# Tuning a minibinder against YunG, swap by swap

The starting design is a 94-residue minibinder that lays its third strand along YunG, a protein from Sphingomonadales. All structures and binding changes here are computed, and none has been checked by measurement.

Target: MSFSDPIALYHAVKRSWSDETIPGSFDPANPCFNQCAVTALAVHHHFGGDIVKTATKGGTHFYNRIDGRYWDLATDQFDEPIPYDNQPTSTDEAHEHATRAQLEVLLRNIDANR

Starting design: QRERIRVRLTVRPASDDMYQVRLFDEDNERSLLHLAFNPGDSRLRLGAEDGRDPAKIDWRQVDRSLERLLRELERRRRRGEDDDDEVEEEIEFD

Modelled complex:
């Protein structure tokens, strides 16, 4: 089972964020809050490519580069525009912000919500 | 009068080639889609593939509106206009 592109995946991802996919408190009114690392890892799982980052007031924000294009499925957490600096990073750095267990929950939820 | 569904599509430049795209359901006051991406040269389809979308959204109209808004932002950029301004369009479905 594969998604045709990151937009198709986004529709499942947005239904899949929960208190088990984030290190802190889950807010049902803002479900993508603090979900960027686990989301970037889930996108990387489905499409490969690179994880990239940018600095924000809230800390490091992770997103994806796939086939030379950039995608941020967790941008809804920001009240104001953020810079997209496209800085190189790694899955190891993203895993400093999202545990393997959190990622596995998100991946299972994505499959259930597709 | 027929019941109508209104959505607002908003597109904002985020960086050189990145755009933030928001789709908001005006009638139910909820976000349907908010993501940022580089559209590239490919035609994009914003709709879900699995049929779980809210009923009554005509995604073809949304996709055409996205193309128009991206072209408008590109025109503003070529003319040297303020490229931080967002563009938006309200779309009604029968």
């Amino acid at each position: 089972m594969s998604f045709s592109d990151p937009i198709a995946l986004y529709h499942a991802v947005k239904r899949s964020w929960s208190d088990e996919t984030i290190p802190g408190s889950f807010d049902p009114a803002n479900p993508c809050f603090n979900q960027c690392a686990v989301t970037a890892l889930a996108v990387h799982h489905h499409f490969g490519g690179d994880i990239v980052k940018t600095a924000t007031k809230g800390g490091t924000h992770f997103y994806n580069r796939i086939d030379g294009r950039y995608w941020d499925l967790a941008t809804d957490q920001f009240d104001e525009p953020i810079p997209y600096d496209n800085q190189p990073t790694s899955t190891d750095e993203a895993h400093e912000h999202a545990t393997r267990a959190q990622l596995e929950v998100l991946l299972r939820n994505i499959d259930a919500n597709r | 009068q027929r019941e109508r569904i209104r959505v607002r599509l908003t597109v904002r430049p985020a960086s050189d080639d990145m755009y933030q795209v928001r789709l908001f359901d005006e009638d139910n006051e909820r976000s349907l889609l908010h993501l940022a991406f580089n559209p590239g040269d490919s035609r994009l389809r914003l709709g879900a593939e699995d049929g779980r979308d809210p009923a009554k959204i005509d995604w073809r109209q949304v996709d055409r509106s996205l193309e128009r808004l991206l072209r408008e932002l590109e025109r503003r950029r070529r003319r040297g206009e303020d490229d931080d301004d967002e563009v938006e369009e309200e779309i009604e479905f029968d």

The binder's Ala36 and Asn38 pair backbone to backbone with the target's strand residues Asp72 and Tyr70. The binder's Leu33 and Leu35 lean on Tyr10 in a target helix, and a binder loop reaches the target's His11. Each step modifies the best design so far, called the parent.

## Step 1

Glutamine 20 goes to glutamate, leucine 32 to phenylalanine and alanine 36 to glutamate. By the model's reckoning, this is a far weaker binder than the parent.

No reliable pose emerges. In the parent, Gln20 in strand 2 hydrogen-bonds to the target's Thr75, and Leu32 in strand 3 holds the target's Lys14 through its backbone. The binder's Ala36 fits against the target's Thr75 and Tyr84, beside Asp72. A glutamate there plausibly brings crowding and repulsion, though any of the swaps could contribute.

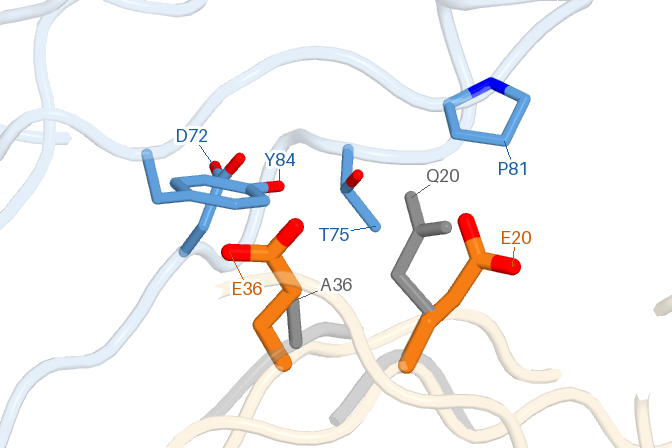
Glu36 and Glu20 laid onto the parent's pose near the target's Asp72, Thr75, Pro81 and Tyr84, with old side chains gray, new ones orange and target residues blue. Each close-up shows one of several predicted models, with close polar atoms joined by dashes; some don't hold up in repeat predictions, and the text doesn't count them.

## Step 2

Methionine 18 goes to tyrosine and phenylalanine 37 to isoleucine. The predicted verdict: a setback.

The binder's Tyr18, in strand 2, still touches the target's Tyr70 and Tyr84 and adds a hydrogen bond to Asn86. Ile37 keeps contact with the target's Trp71. However, the binder's Asn38 and Pro39 lose their backbone bonds to the target's Arg69, suggesting that the end of strand 3 sits less well.

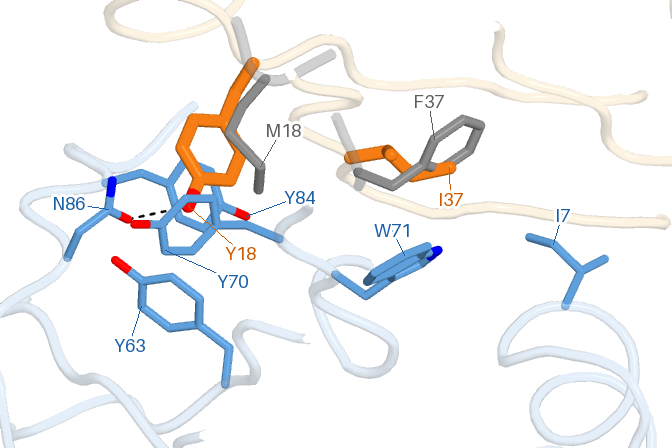
Tyr18 and Ile37 with the target's Tyr70, Trp71, Tyr84 and Asn86.

## Step 3

Leucine 33 goes to tyrosine and aspartate 50 to asparagine. According to the prediction, the variant binds worse than the parent.

The binder's Tyr33 reaches the target's His11 as well as Tyr10, while binder loop residue Leu44 leaves the target's Ile7. Position 50, also in the loop, gives up only glancing contacts. The tyrosine's hydroxyl may be awkward to accommodate, but the contacts offer no clear cause.

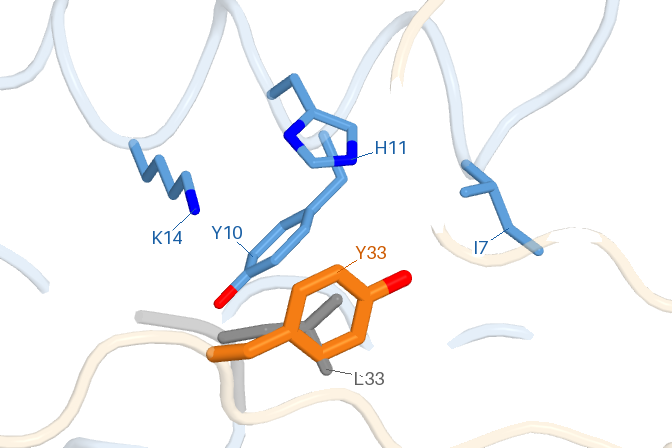
Tyr33 beside the target's Ile7, Tyr10, His11 and Lys14.

## Step 4

Leucine 32 goes to histidine, leucine 33 to methionine and serine 42 to asparagine. These swaps probably leave predicted binding about as tight as the parent's.

The binder's His32 keeps the backbone bond to the target's Lys14, which needs no particular side chain. Met33, still hydrophobic, covers the target's Tyr10 as leucine does. Loop position 42 loses only a faint contact with the target's Arg69. The parent stays.

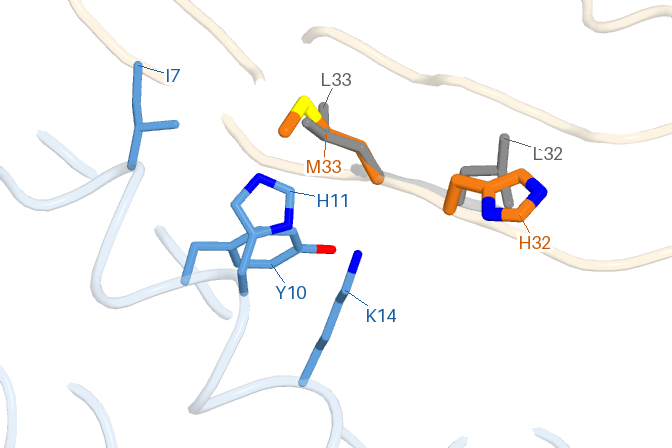
Met33 and His32 near the target's Tyr10 and Lys14.

## Step 5

Serine 31 goes to asparagine and leucine 44 to proline. Predicted binding is better than the parent's.

In strand 3, the binder's Ser31 has no lasting contact, whereas the longer Asn31 hydrogen-bonds to the target's Asp76, a natural partner for an amide. Pro44 gives up leucine's contact with the target's Ile7 but may stiffen the loop. Either could account for the gain, and both carry forward into the new parent.

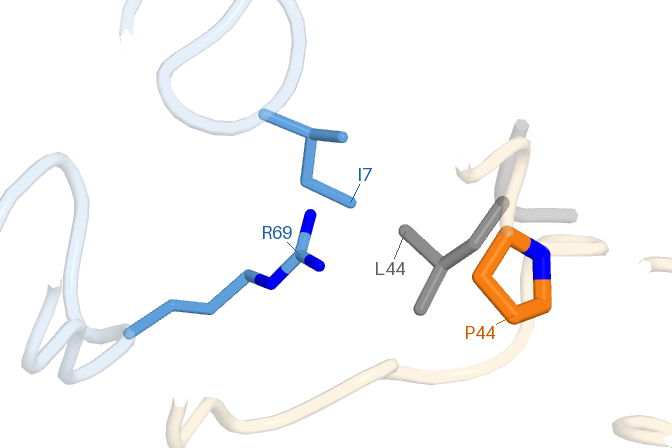
Pro44 with the target's Ile7 and Arg69.

## Step 6

Arginine 12 goes to glutamate and phenylalanine 37 to lysine. The model rates this variant a weaker binder than the parent.

In strand 1, Glu12 only grazes the target's Pro81, where arginine rests against it. The parent's Phe37 spans the target's Ile7 and Trp71, but lysine reaches only Trp71, and a charge probably suits this greasy patch poorly. The binder's Asp41 gains a salt bridge to the target's Arg69, while the backbone bonds to that arginine disappear.

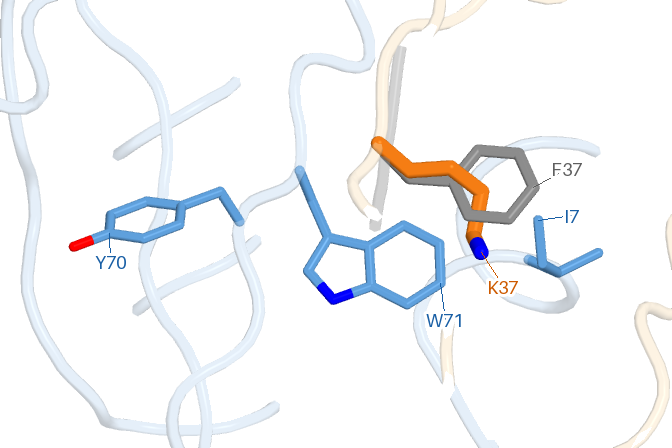
Lys37 with the target's Ile7, Tyr70 and Trp71.

## Step 7

Serine 42 goes to glutamate and alanine 48 to serine, both in the binder's loop. The computed verdict: a neutral change.

Position 42 stays clear of the target. Ser48 still touches the target's His11 but drops the backbone bond to it, and the binder's Asp50 gains a salt bridge to the target's Arg15. These shifts may cancel or simply matter little. Neither swap is kept.

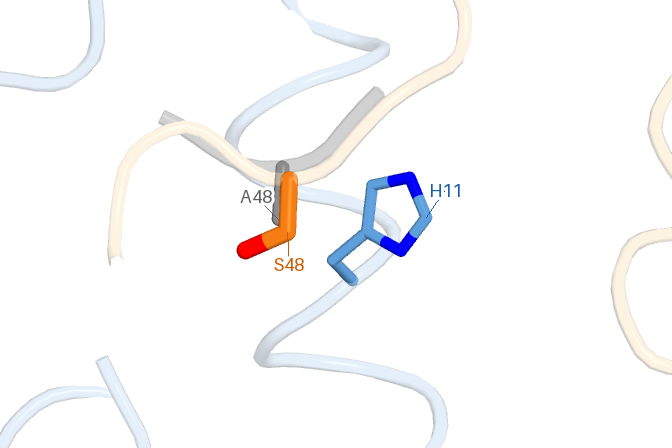
Ser48 against the target's His11.

## Step 8

Methionine 18 goes to isoleucine and alanine 36 to aspartate. The prediction has this variant binding far worse than the parent.

The model cannot place the binder with confidence. Branched isoleucine may fit the target's Tyr70 and Tyr84 less well than flexible methionine. As in step 1, an acid also lands at binder position 36, where the backbone pairs with the target's Asp72. The repeat makes that acid a suspect, although it is never tested alone.

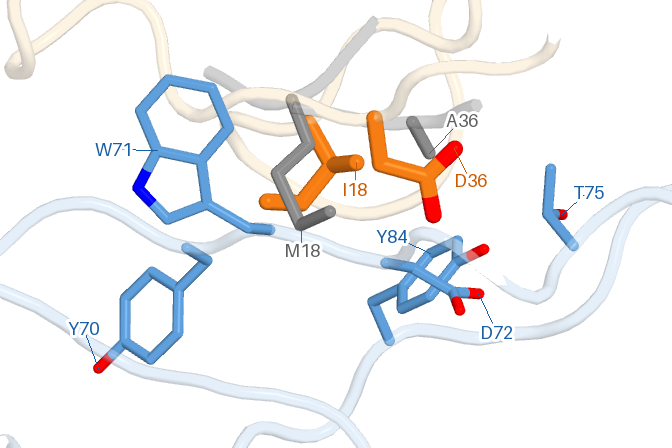
Asp36 and Ile18 laid onto the parent's pose by the target's Tyr70, Asp72 and Tyr84.

## Step 9

Phenylalanine 37 goes to lysine, arginine 45 to tyrosine and glutamate 49 to leucine. In the model, this probably leaves the binder holding on far less tightly.

No trustworthy pose is found. Lys37 again removes the ring that covers the target's Ile7 and Trp71. In the loop, the parent's Arg45 merely brushes that isoleucine, but Glu49 hydrogen-bonds to the target's Ser4, which leucine's side chain cannot do. Losing both anchors may explain why this fares worse than step 6.

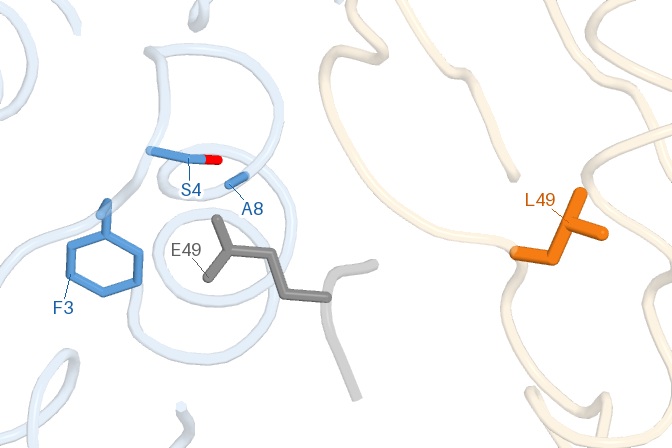
Leu49 laid onto the parent's pose near the target's Phe3, Ser4 and Ala8.

## Step 10

Serine 15 goes to glutamine, leucine 32 to glutamine and alanine 48 to valine. Computed binding is worse than the parent's.

Gln15, in strand 1, gains a hydrogen bond to the backbone of the target's Tyr84. Gln32 still holds the target's Lys14, and Val48 touches the target's His11 without alanine's backbone bond. The cost may lie elsewhere: the binder's Asn31 and Glu49 lose their bonds to the target's Asp76 and Ser4, and the binder's Arg30 approaches the like-charged target Arg15.

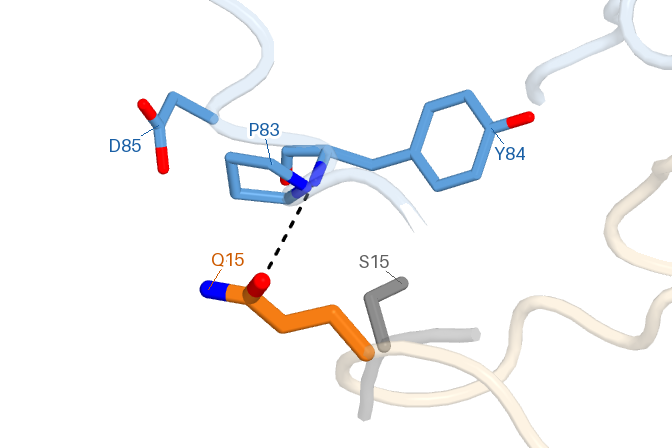
Gln15 beside the target's Pro83, Tyr84 and Asp85.

## Step 11

Leucine 32 goes to phenylalanine, leucine 35 to phenylalanine and leucine 46 to glutamate. By the model's estimate, this binder is much weaker than the parent.

There is no dependable pose to inspect. The parent's Leu35 nestles against the target's Tyr10 and Leu73, where a ring may be too bulky. Its Leu46 bonds through the loop backbone to the target's His11, and a charge could disturb that arrangement. Phe32 also appears in step 1, so it remains under suspicion.

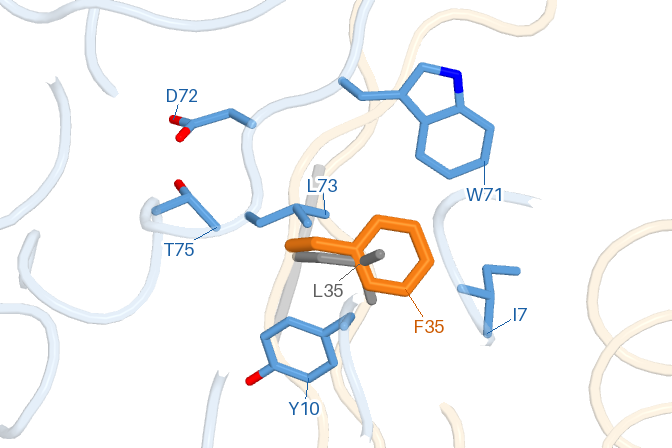
Phe35 among the target's Ile7, Tyr10, Leu73 and Thr75.

## Step 12

Serine 15 goes to aspartate, leucine 32 to glutamine and histidine 34 to glutamine. The modelled result: a setback.

The binder's Asp15 only skims the target, and Gln32 keeps its backbone bond. In strand 3, Gln34 loses histidine's hydrogen bond to the target's Asp76 and its contact with Thr75. As in step 10, which shares Gln32, the binder's Asn31 lets go of the target's Asp76 and the binder's Arg30 nears the target's Arg15. Those recurring shifts could be responsible.

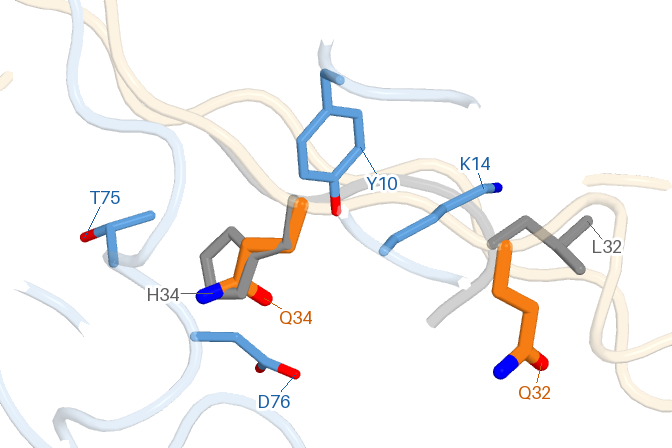
Gln34 and Gln32 with the target's Tyr10, Lys14, Thr75 and Asp76.

## Step 13

Leucine 35 goes to isoleucine, proline 39 to threonine and aspartate 50 to asparagine. According to the prediction, the variant binds much as the parent does.

The binder's Ile35, similar to leucine in size and character, keeps the target's Tyr10 and Leu73 and adds Ile7. In the loop, Thr39 preserves the backbone bond to the target's Arg69, and Asn50 hydrogen-bonds to the target's His11 and Arg15. The extra contacts bring no evident gain, so the parent stays.

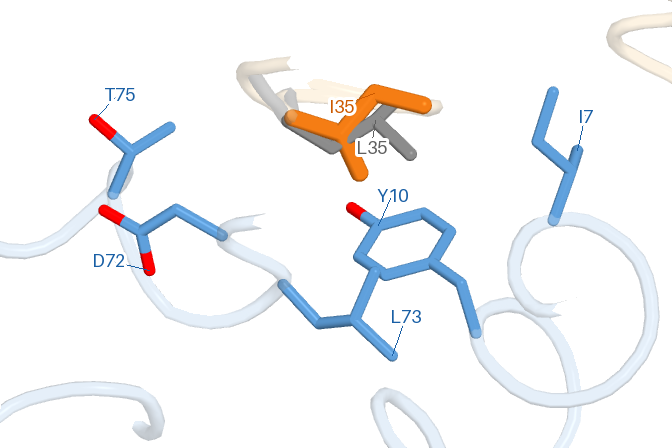
Ile35 with the target's Ile7, Tyr10 and Leu73.

## Step 14

Arginine 12 goes to isoleucine and alanine 14 to valine. The binder probably holds on just as tightly, going by the model.

Both strand 1 positions keep their partners, Ile12 on the target's Pro81 and Val14 on the target's Tyr84. Position 12 apparently needs only some carbon surface, with no requirement for arginine's charge. Neither swap is adopted.

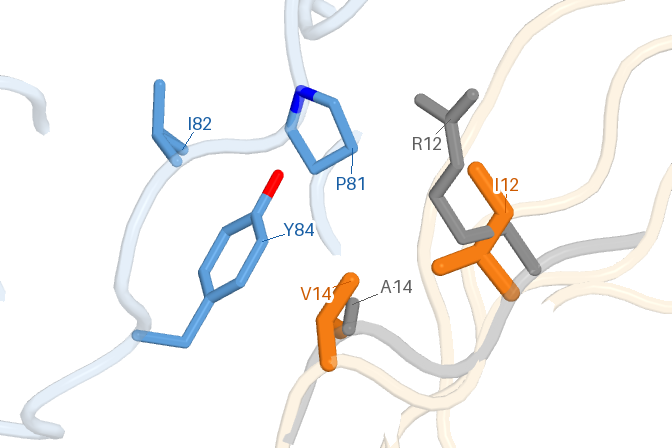
Val14 and Ile12 against the target's Pro81, Ile82 and Tyr84.

## Step 15

Asparagine 31 goes to aspartate and histidine 34 to aspartate. Modelled binding falls below the parent's.

Both original side chains hydrogen-bond to the target's Asp76, and both replacements put a negative charge beside it instead. The binder's Asp34 keeps its backbone bond to the target's Tyr10, but lost bonds and combined repulsion plausibly explain the drop.

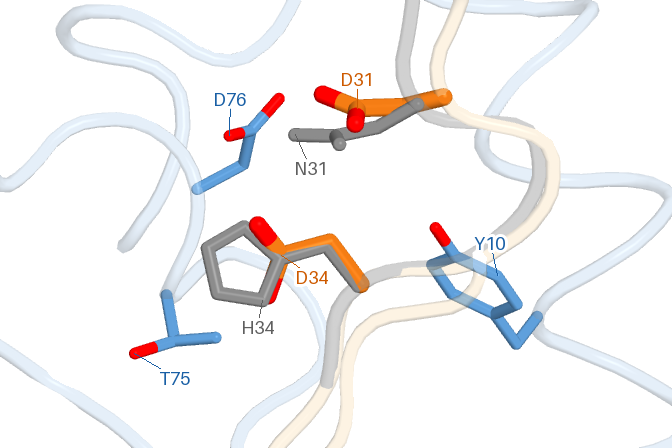
Asp34 and Asp31 near the target's Tyr10, Thr75 and Asp76.

## Step 16

Phenylalanine 37 goes to tyrosine, asparagine 38 to serine and alanine 48 to proline. By the model's reckoning, this is a stronger binder than the parent.

The binder's Tyr37 keeps a ring on the target's Ile7 and Trp71. Ser38 retains the backbone pairing and adds a hydrogen bond to the backbone of the target's Tyr70. Pro48 rests on the target's His11 and may steady the loop, where the binder's Leu46 now meets the target's Ile7. Backbone bonds from binder positions 39 and 48 are lost. No swap can be credited alone, and all three enter the new parent.

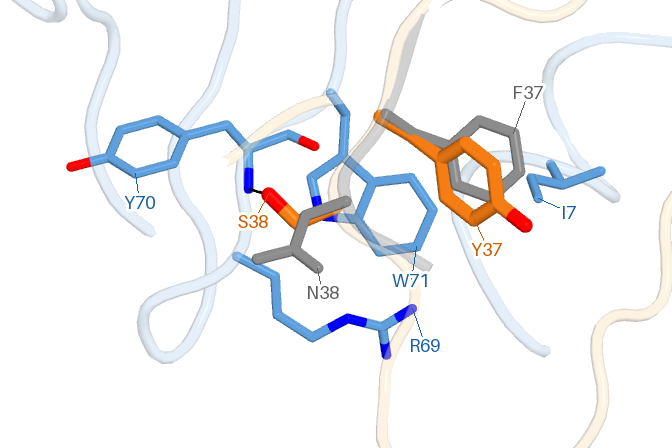
Ser38 and Tyr37 with the target's Ile7, Arg69, Tyr70 and Trp71.

## Step 17

Glutamine 20 goes to arginine, histidine 34 to aspartate and arginine 43 to proline. The predicted verdict: no real change.

The binder's Asp34 again sits uncomfortably near the target's Asp76, but this time Asn31 remains. Arg20 reaches the backbone of the target's Thr75 and Phe78, where glutamine makes only slight contact, and may offset the acid. Loop position 43 stays off the interface. The parent is retained.

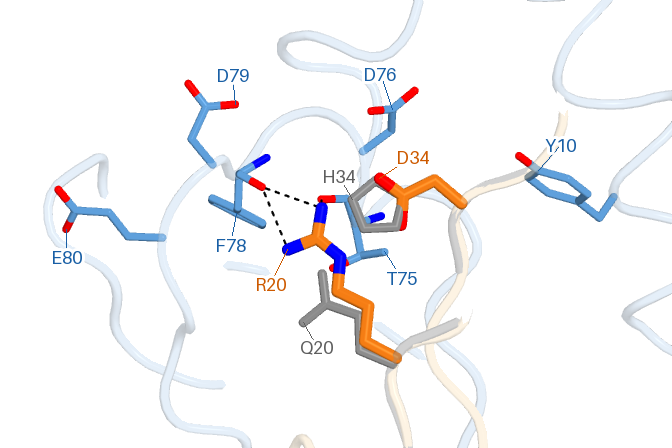
Asp34 and Arg20 by the target's Thr75, Asp76 and Phe78.

## Step 18

Arginine 12 goes to histidine, leucine 33 to phenylalanine and arginine 45 to lysine. The prediction has this variant binding no differently from the parent.

The binder's His12 still rests on the target's Pro81, and Lys45 remains peripheral. Phe33 extends from the target's Tyr10 to Ile7 and His11, while the binder's Leu46 loses that isoleucine, perhaps an even trade. A ring can evidently fit at position 33, but these swaps are not kept.

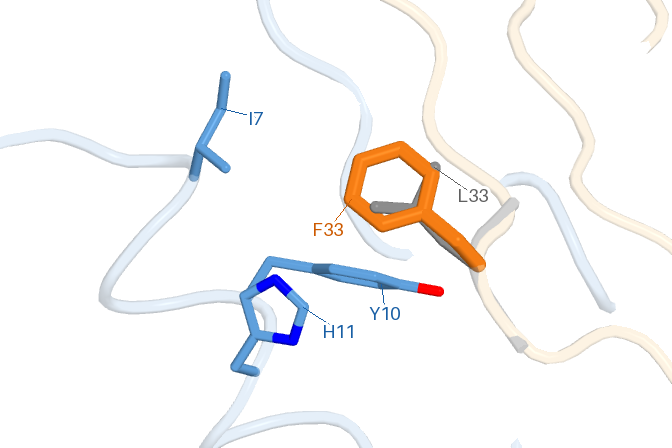
Phe33 against the target's Ile7, Tyr10 and His11.

## Step 19

Proline 48 goes to serine and aspartate 50 to glycine. Predicted binding probably stays as tight as the parent's.

The binder's Ser48 touches the target's His11 just as proline does, and Gly50 gives up only a passing contact with the target's Arg114. This suggests that proline is not essential to the gain in step 16. The parent stands.

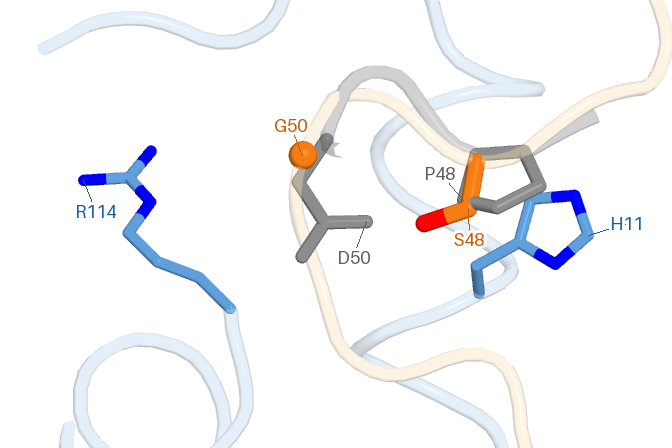
Ser48 and Gly50 with the target's His11 and Arg114.

## What this target wants

The best design comes from step 16. It carries Asn31, Tyr37, Ser38, Pro44 and Pro48, has a confidently modelled interface, and is predicted to bind better than the start.

Final design: QRERIRVRLTVRPASDDMYQVRLFDEDNERNLLHLAYSPGDSRPRLGPEDGRDPAKIDWRQVDRSLERLLRELERRRRRGEDDDDEVEEEIEFD

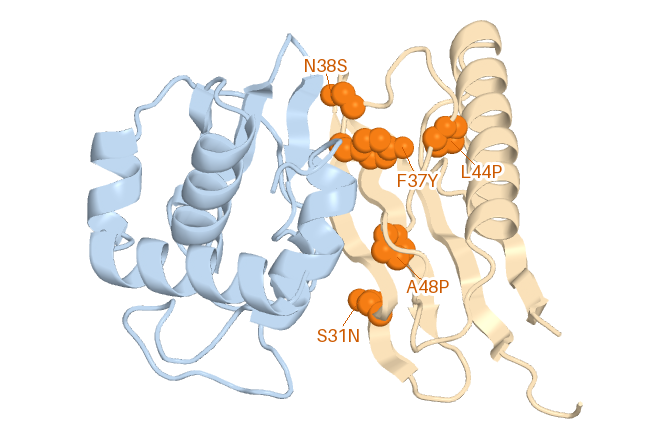
The final complex, with the target pale blue, the binder pale orange and side chains that differ from the start as orange spheres.

The predictions favor a binder whose third strand and adjoining loop pair with the target's Asp72 and Tyr70. Along that stretch, they favor small alanine at 36, an aromatic ring at 37 over the target's Ile7 and Trp71, and a small polar residue at 38. Binder position 35 suits leucine or isoleucine, and 33 accepts leucine, methionine or phenylalanine against the target's Tyr10.

Around this core, the favored designs offer hydrogen-bonding partners to the target's Asp76 from positions 31 and 34. They also keep the binder's Met18 among the target's tyrosines, Leu46 by its His11 and Glu49 on its Ser4. Binder positions 12, 42 and 50 look more forgiving.

The predictions disfavor acids at 36 or at both 31 and 34, lysine or isoleucine at 37, and phenylalanine at 32 or 35, although each appears only alongside other swaps. Extra contacts alone do not reliably improve predicted binding.